Nanobody mutations against a SixA phosphatase family protein

The surface covered by the binder in this study comprised one face of a helix, the loop after it and the adjoining strand, with charged and nonpolar side chains close together. The target was a SixA phosphatase family protein from Parolsenella catena, possibly a single domain of it, and the binder was a nanobody. All structures and effects on binding were computed, so they are presumably reasonable guesses, but none was measured.

Target: MARTLILVRHGKAQKPQLGLADADRALVPGAAEALAATYRTAFALLRGMESAELWVSPALRARQTAAQVSRALVGNGVKIGADRELPCLLEQDVDAFHKLIEQSAEDTCIVAVGHIPFMEDELVDLTG

Starting nanobody: EVQLVESGGGLVQAGGSLRLSCVASGITISNNFLAWYRQPPGNERDWVATIIDGSLHYADSVKGRFTVSRDNAKNTLYLQMNSLEPEDTATYYCWDFTKVIWGQGTLVTVSS

A model of the two together, with the target as the first chain:
Amino acid sequence: MARTLILVRHGKAQKPQLGLADADRALVPGAAEALAATYRTAFALLRGMESAELWVSPALRARQTAAQVSRALVGNGVKIGADRELPCLLEQDVDAFHKLIEQSAEDTCIVAVGHIPFMEDELVDLTG
Amino acid sequence: EVQLVESGGGLVQAGGSLRLSCVASGITISNNFLAWYRQPPGNERDWVATIIDGSLHYADSVKGRFTVSRDNAKNTLYLQMNSLEPEDTATYYCWDFTKVIWGQGTLVTVSS
Repeated sequence: MARTLILVRHGKAQKPQLGLADADRALVPGAAEALAATYRTAFALLRGMESAELWVSPALRARQTAAQVSRALVGNGVKIGADRELPCLLEQDVDAFHKLIEQSAEDTCIVAVGHIPFMEDELVDLTG
Repeated sequence: EVQLVESGGGLVQAGGSLRLSCVASGITISNNFLAWYRQPPGNERDWVATIIDGSLHYADSVKGRFTVSRDNAKNTLYLQMNSLEPEDTATYYCWDFTKVIWGQGTLVTVSS
């Protein structure tokens, strides 16, 4: 049995601005609603799973994106088994992320919400 | 202005109980995008529980001891904490998925 890992890039967010901390950049208006529609369909592939763990970057835009993921999981009958805020997803610490995956149960479904380029690099590393 | 204000924390002996409240203003606590998190002293914020569309979800460390509920008439989310352990010591925060910042929280200290 193998772990299921789903990598989710955060939705469209405010551009960097003077006086706005990067971690406080939020999704732009309408982005959350657009994600809700898309995610309901996309996460249908997980129907039949008992639960999933959310692994979320501490950035506001990632937390807002993860809220829509959570709604889509529950709407498809998947229970939230854990909701973990992980600095490694913001800091793009690939080694820390891989270590956490190795520590998880072998049949765990993990939905990780993070950032480019980490998400693109991880896709290459983990989808092989 | 949107605010979530946590209250009900305090000092309690191990094995005791507390009920935390989270009162919302500027928004209606609607339909179940509500969560509790906690931050132990000097540590990262940990997930405690989530209500999503009527479904209740709890961290393993609190299952069977903590219960989330809400009172829509009072625009209030509750966390009933029973069988408290020293490891439950933390500042507790509520989150409505429409909230953009964390509030001040309410401190729970569990002494042995």

Residues were numbered sequentially along each chain, not by an antibody scheme, and belong to the binder unless assigned to the target. Each mutant was built on and compared with the baseline, the best design up to that point. The first baseline was the starting nanobody, which the model could not place reliably on the target.

Mutant 1. V100I, in CDR3, was predicted to be harmful. Neither Val100 nor the slightly larger Ile100 gave a dependable pose, so no contact could explain the difference. The baseline stayed.

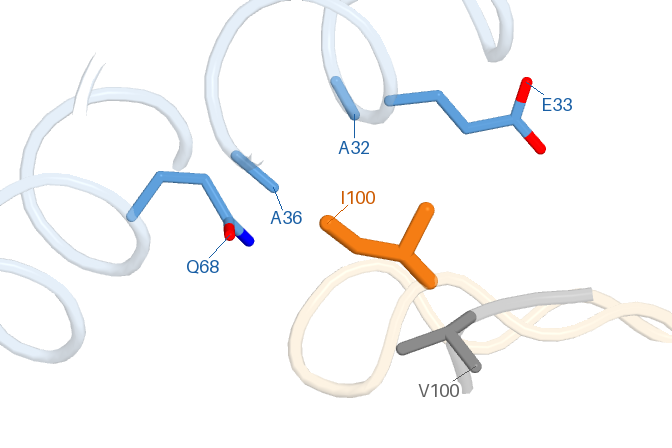
V100I near target Ala32, Glu33, Ala36 and Gln68, with the old binder laid onto the new pose; in close-ups, old side chains are gray, new ones orange and target residues blue. These views use one predicted model apiece and draw its polar contacts as dashes; the text follows the consensus of the predictions, so the two can differ.

Mutant 2. F97R, also in CDR3, made the nanobody far more likely to bind, by the model. A defined pose appeared, with Arg97 lying against target Arg63 and Ala66 and forming salt bridges to target Asp83 and Glu85. Arginine probably anchored the loop by reaching strand carboxylates that phenylalanine could not pair with. This became the baseline.

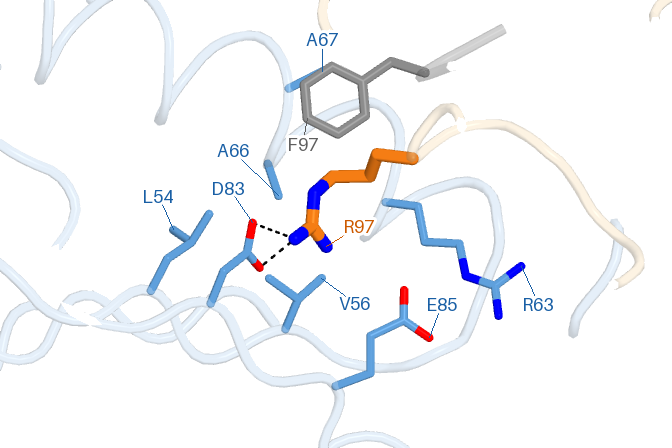
F97R with target Arg63, Ala66, Asp83 and Glu85, the old binder laid onto the new pose.

Mutant 3. The CDR2 pair I52L/H57Y was predicted to be very harmful. In the baseline, Ile52 rested on target Arg71 and Val74, while His57 lay against target Lys79 and Ile80 and hydrogen-bonded to the latter's backbone. The mutant had no reliable placement, and neither mutation could be singled out. Both were dropped.

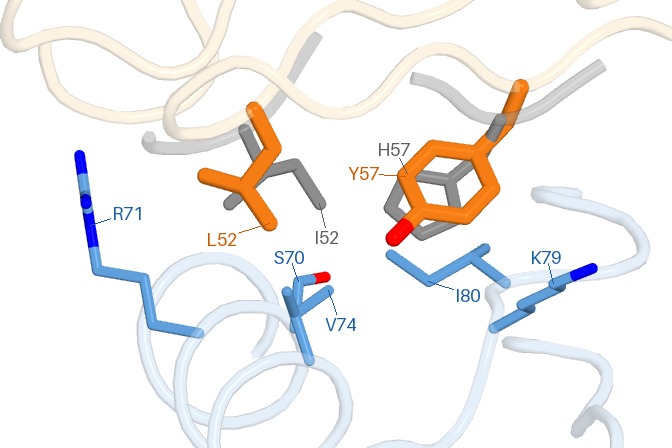
I52L/H57Y beside target Arg71, Val74, Lys79 and Ile80.

Mutant 4. With D53T, in CDR2, binding was far less likely, by the model. Asp53 had formed a salt bridge with target Arg71, and the pose became uncertain with short, neutral threonine in its place. That charge pair seemed important for holding CDR2 on the helix, and Asp53 was kept.

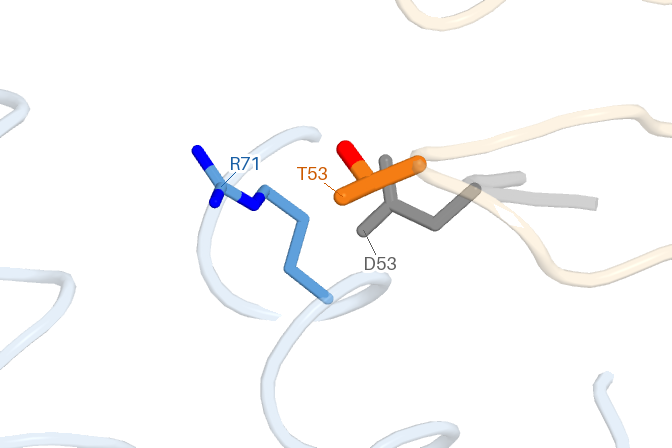
D53T beside target Arg71.

Mutant 5. S55T/V100I was predicted to do considerable harm. Ser55 in CDR2 had only grazed target Val74, whereas Thr55 settled against it. Ile100 kept the contact of Val100 with target Leu60 and also reached target Asp24. The added packing did not explain the decline, and the mutant was discarded.

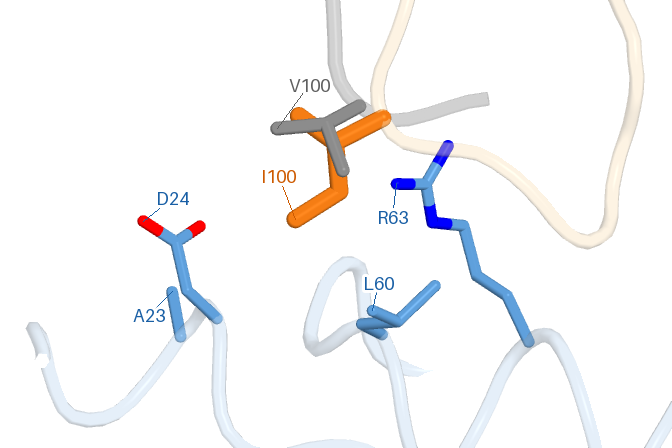
V100I with target Asp24, Leu60 and Arg63.

Mutant 6. T50Y, in CDR2, left the nanobody much less likely to bind, by the model, and was rejected. Thr50 had made only marginal contact with target Asp83, yet no dependable pose survived its replacement. There may have been too little room for an aromatic ring.

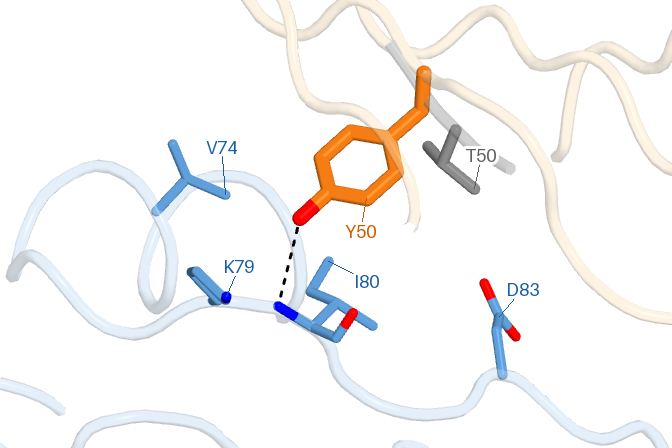
T50Y near target Val74, Ile80 and Asp83.

Mutant 7. For I52A/T98P the prediction was severe harm. Ile52 had covered target Arg71 and Val74, and Thr98 in CDR3 had leaned on target Gln64, but the mutant could not be placed with confidence. Alanine removed nonpolar bulk and proline restricted the loop backbone, either of which might have been responsible. The baseline held.

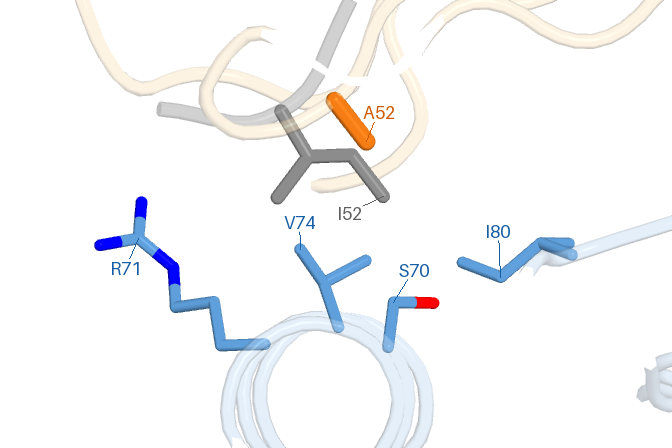
I52A near target Ser70, Arg71, Val74 and Ile80.

Mutant 8. H57Y/T98D was predicted to be helpful. Tyr57 lost the histidine's backbone hydrogen bond but spread across target Val74 as well as Lys79 and Ile80. Asp98 exchanged the contact with target Gln64 for a salt bridge to target Arg71. Elsewhere, Phe33 gained target Ser70, Tyr37 bonded to the backbone of target Asp83, and Val100 packed against target Arg63 as Arg97 ceased to. Broader ring packing and the new charge pair were both plausible causes, and the mutations entered the baseline together.

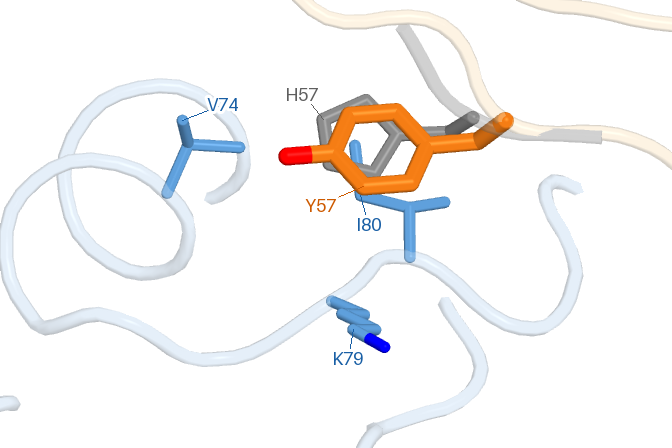
H57Y with target Val74, Lys79 and Ile80.

Mutant 9. N32A/W95S made binding more likely, by the model. Asn32 in CDR1 had brushed target Arg71, and Trp95 at the base of CDR3 had lain against target Arg63 and Glu85. Neither replacement kept a steady contact. Phe33 gained target Arg71 and Val100 gained target Gln64, while Trp47 left target Ile80 and Ile52 left target Ser70. Smaller side chains perhaps let the loops settle differently, though the contacts gave no clear explanation. The pair was carried into the baseline.

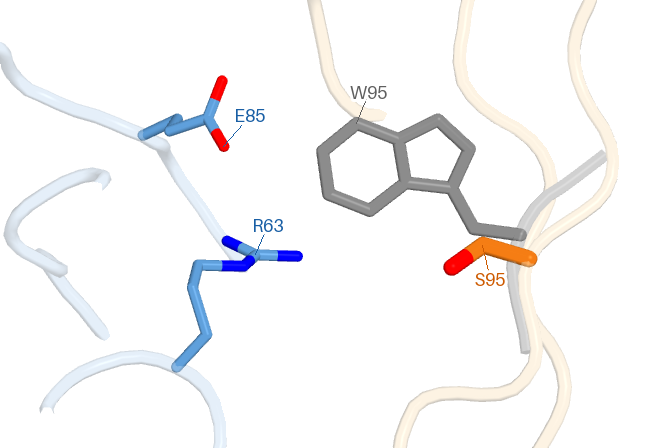
W95S beside target Arg63 and Glu85.

Mutant 10. F33Q/R97I was predicted to be highly harmful and was set aside. Phe33 in CDR1 had covered target Ala67, Ser70 and Arg71. Arg97 had bridged to target Asp83 and hydrogen-bonded to the backbone of target Arg63, despite their like charges. The mutant lacked a reliable pose, plausibly because it gave up both a flat packing surface and a polar anchor.

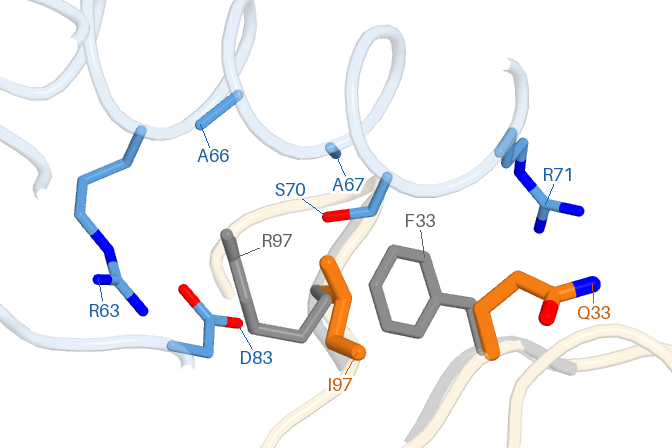
F33Q/R97I laid onto the baseline pose, with target Arg63, Ala67, Ser70, Arg71 and Asp83.

Mutant 11. By the model, Y57M/R97E was far less likely to bind. Met57 touched the same target residues as Tyr57, but Glu97 put a negative charge beside target Asp83, where there had been a salt bridge. Tyr37 lost its bond to that residue's backbone, and Asp53 lost its bridge to target Arg71. Repulsion was the likelier cause, although methionine was not tested alone. Neither was kept.

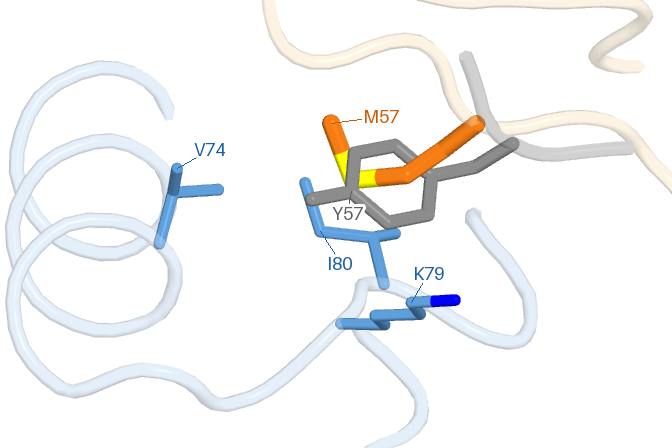
Y57M with target Val74, Lys79 and Ile80.

Mutant 12. The model marked F33M/R97F as very harmful. Met33 preserved the helix contacts of Phe33, and Trp47 regained target Ile80. Phe97 lay on target Arg63, Ala67 and Ser70 but could not bond to target Asp83. Packing apparently did not replace that polar link, though Met33 may also have contributed. The baseline was unchanged.

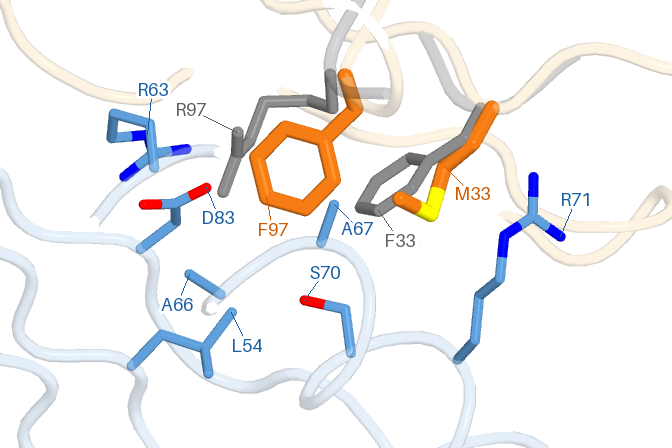
F33M/R97F with target Arg63, Ala67, Ser70, Arg71 and Asp83.

Mutant 13. I52D/Y57I made the design much less likely to bind, by the model, and was dropped. Ile52 and Tyr57 had both rested on target Val74, and the mutant had no trustworthy pose. A carboxylate beside this nonpolar spot could have been costly, as could losing the ring over target Lys79 and Ile80.

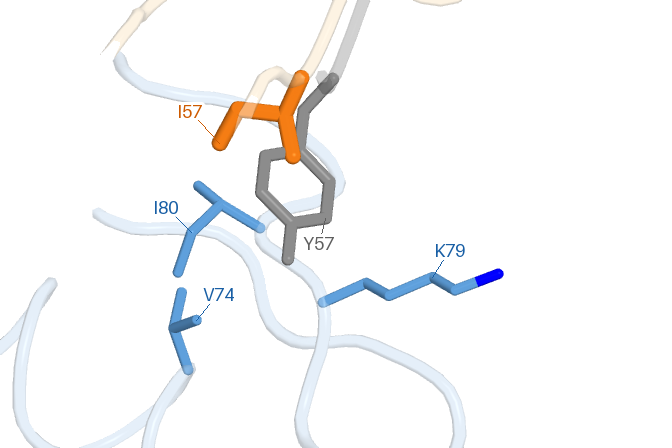
Y57I near target Val74, Lys79 and Ile80.

Mutant 14. I52L alone was predicted to be harmless, with no clear benefit. Leu52 retained target Arg71 and Val74 and added Ser70, while Trp47 returned to target Ile80. A similarly sized aliphatic side chain seemed to serve equally well, and the baseline kept Ile52. Both halves of mutant 3 had now been tolerated, so its result probably reflected their combination or the earlier background.

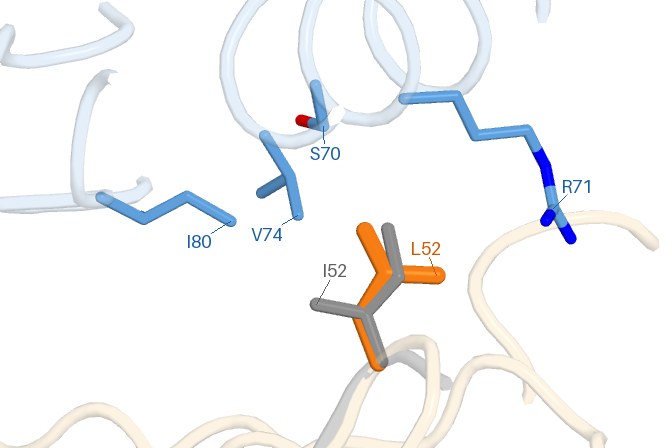
I52L with target Ser70, Arg71, Val74 and Ile80.

Mutant 15. I52Y was predicted to be strongly harmful. Where Ile52 had fitted against target Arg71 and Val74, tyrosine left the pose unresolved. Given the tolerance for leucine, the ring was probably too large or rigid for this space. Ile52 stayed.

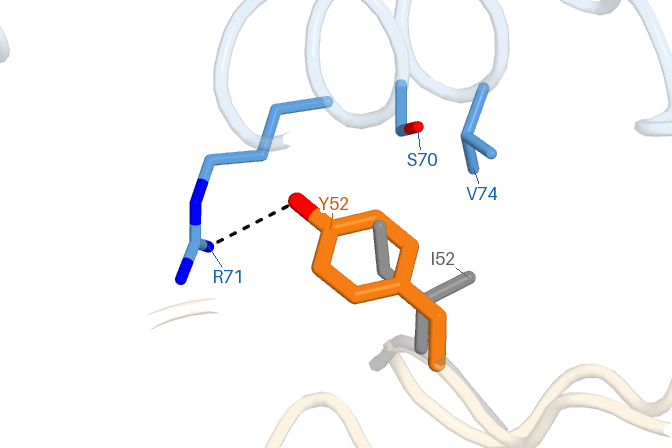
I52Y beside target Ser70, Arg71 and Val74.

Mutant 16. R97H left the nanobody about as likely to bind, by the model. His97 hydrogen-bonded to target Arg63 and Asp83 without the arginine's salt bridge or like-charge clash, and Ile52 regained target Ser70. The position thus appeared to need a polar partner for target Asp83 more than a full positive charge. Arg97 remained in the baseline.

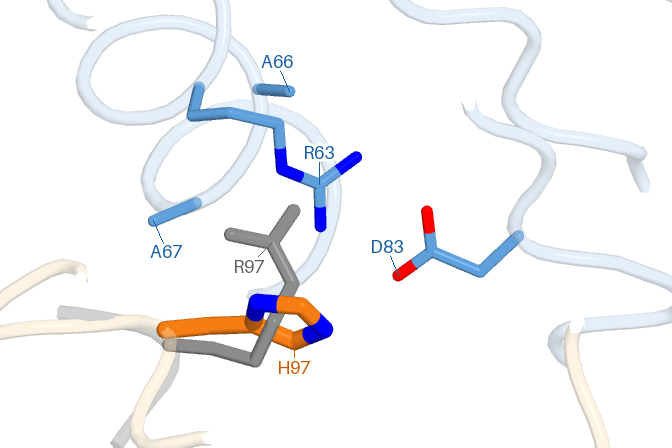
R97H with target Arg63, Ala66, Ala67 and Asp83.

Mutant 17. Large harm was predicted for F33Y/I52V. Tyr33 kept the ring's helix contacts and added a hydrogen bond to target Ser70, while the shorter Val52 held target Arg71 but lost Val74. The lost nonpolar contact or a poorly accommodated hydroxyl might have outweighed the new bond. The pair was rejected.

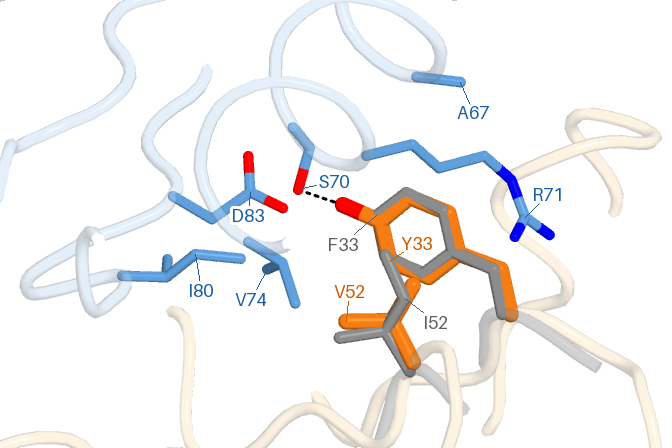
F33Y/I52V with target Ala67, Ser70, Arg71 and Val74.

Mutant 18. With R97G/D98S, the model made binding far less likely. Gly97 only skimmed target Arg63 and Ala67, and Ser98 rested on target Gln64, so the salt bridges from CDR3 to target Asp83 and Arg71 were gone. Tyr37 lost its backbone bond to target Asp83, and Val100 left target Arg63 and Gln64. New contacts from Trp47, Ile52 and the Lys99 backbone apparently did not compensate, and the baseline stood.

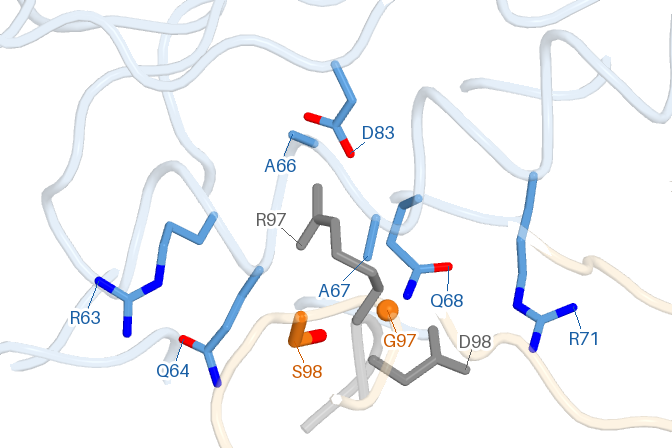
R97G/D98S with target Arg63, Gln64, Ala67, Arg71 and Asp83.

Mutant 19. F33D/Y58W was predicted to be harmful. Asp33 traded the ring's packing for a salt bridge to target Arg71, while Trp58 in CDR2, like Tyr58, scarcely reached target Gly81. Thr50 gained a hydrogen bond to target Asp83, and Ile52 and Arg97 picked up target Ser70. Covering the helix may have mattered more than another acid for an arginine already paired, though Trp58 could have shared the cost. Neither was adopted.

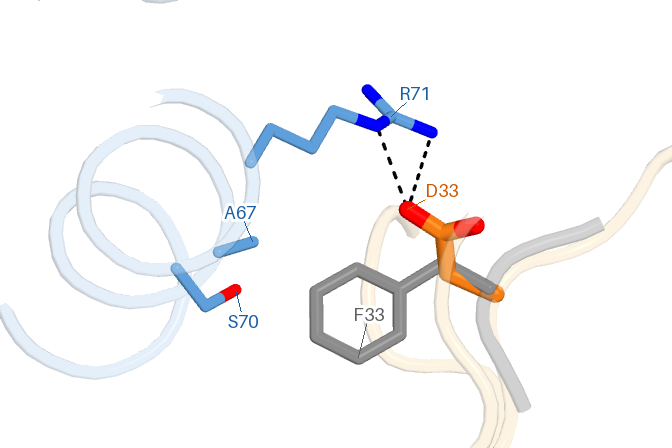
F33D with target Ala67, Ser70 and Arg71.

The best design overall was mutant 9, carrying N32A/H57Y/W95S/F97R/T98D. It had a confidently predicted interface and was far more likely to bind than the starting nanobody, by the model.

Final nanobody: EVQLVESGGGLVQAGGSLRLSCVASGITISNAFLAWYRQPPGNERDWVATIIDGSLYYADSVKGRFTVSRDNAKNTLYLQMNSLEPEDTATYYCSDRDKVIWGQGTLVTVSS

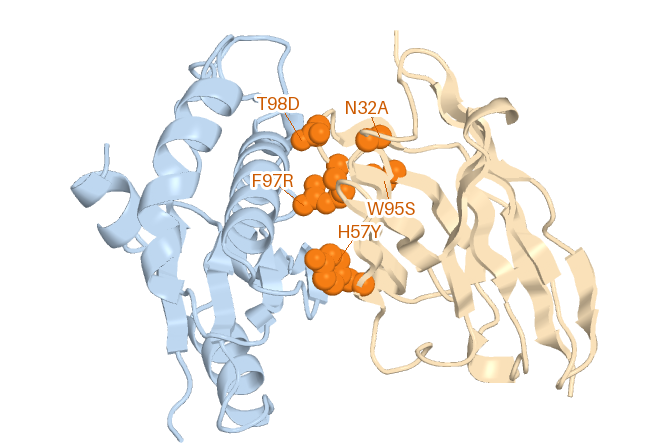
The whole final complex, with the target pale blue, the binder pale orange and side chains that differ from the start as orange spheres.

The predictions favored a binder that joined the target's helix and strand through polar bonds flanked by nonpolar packing. Position 97 needed a partner for target Asp83, either arginine or histidine. Target Arg71 was best met by Asp53, joined in the final design by Asp98. Packing came from Phe33 over target Ala67, Ser70 and Arg71, isoleucine or leucine at 52 against target Val74, and Tyr57 across target Val74, Lys79 and Ile80. Val100 covered target Leu60, Arg63 and Gln64. In the framework, Tyr37 bonded to target Arg63 and Asp83, Trp47 lay along target Gly81 to Asp83, and Glu44 touched target Pro87. Small residues at 32 and 95 were favored as a pair.

The predictions argued against tyrosine at 50 or 52 and against giving up the acid at 53. Mostly on evidence from paired mutations, they also disfavored acidic or nonpolar residues at 97, smaller residues at 52, replacing Phe33 and enlarging Val100, even when such changes added contacts.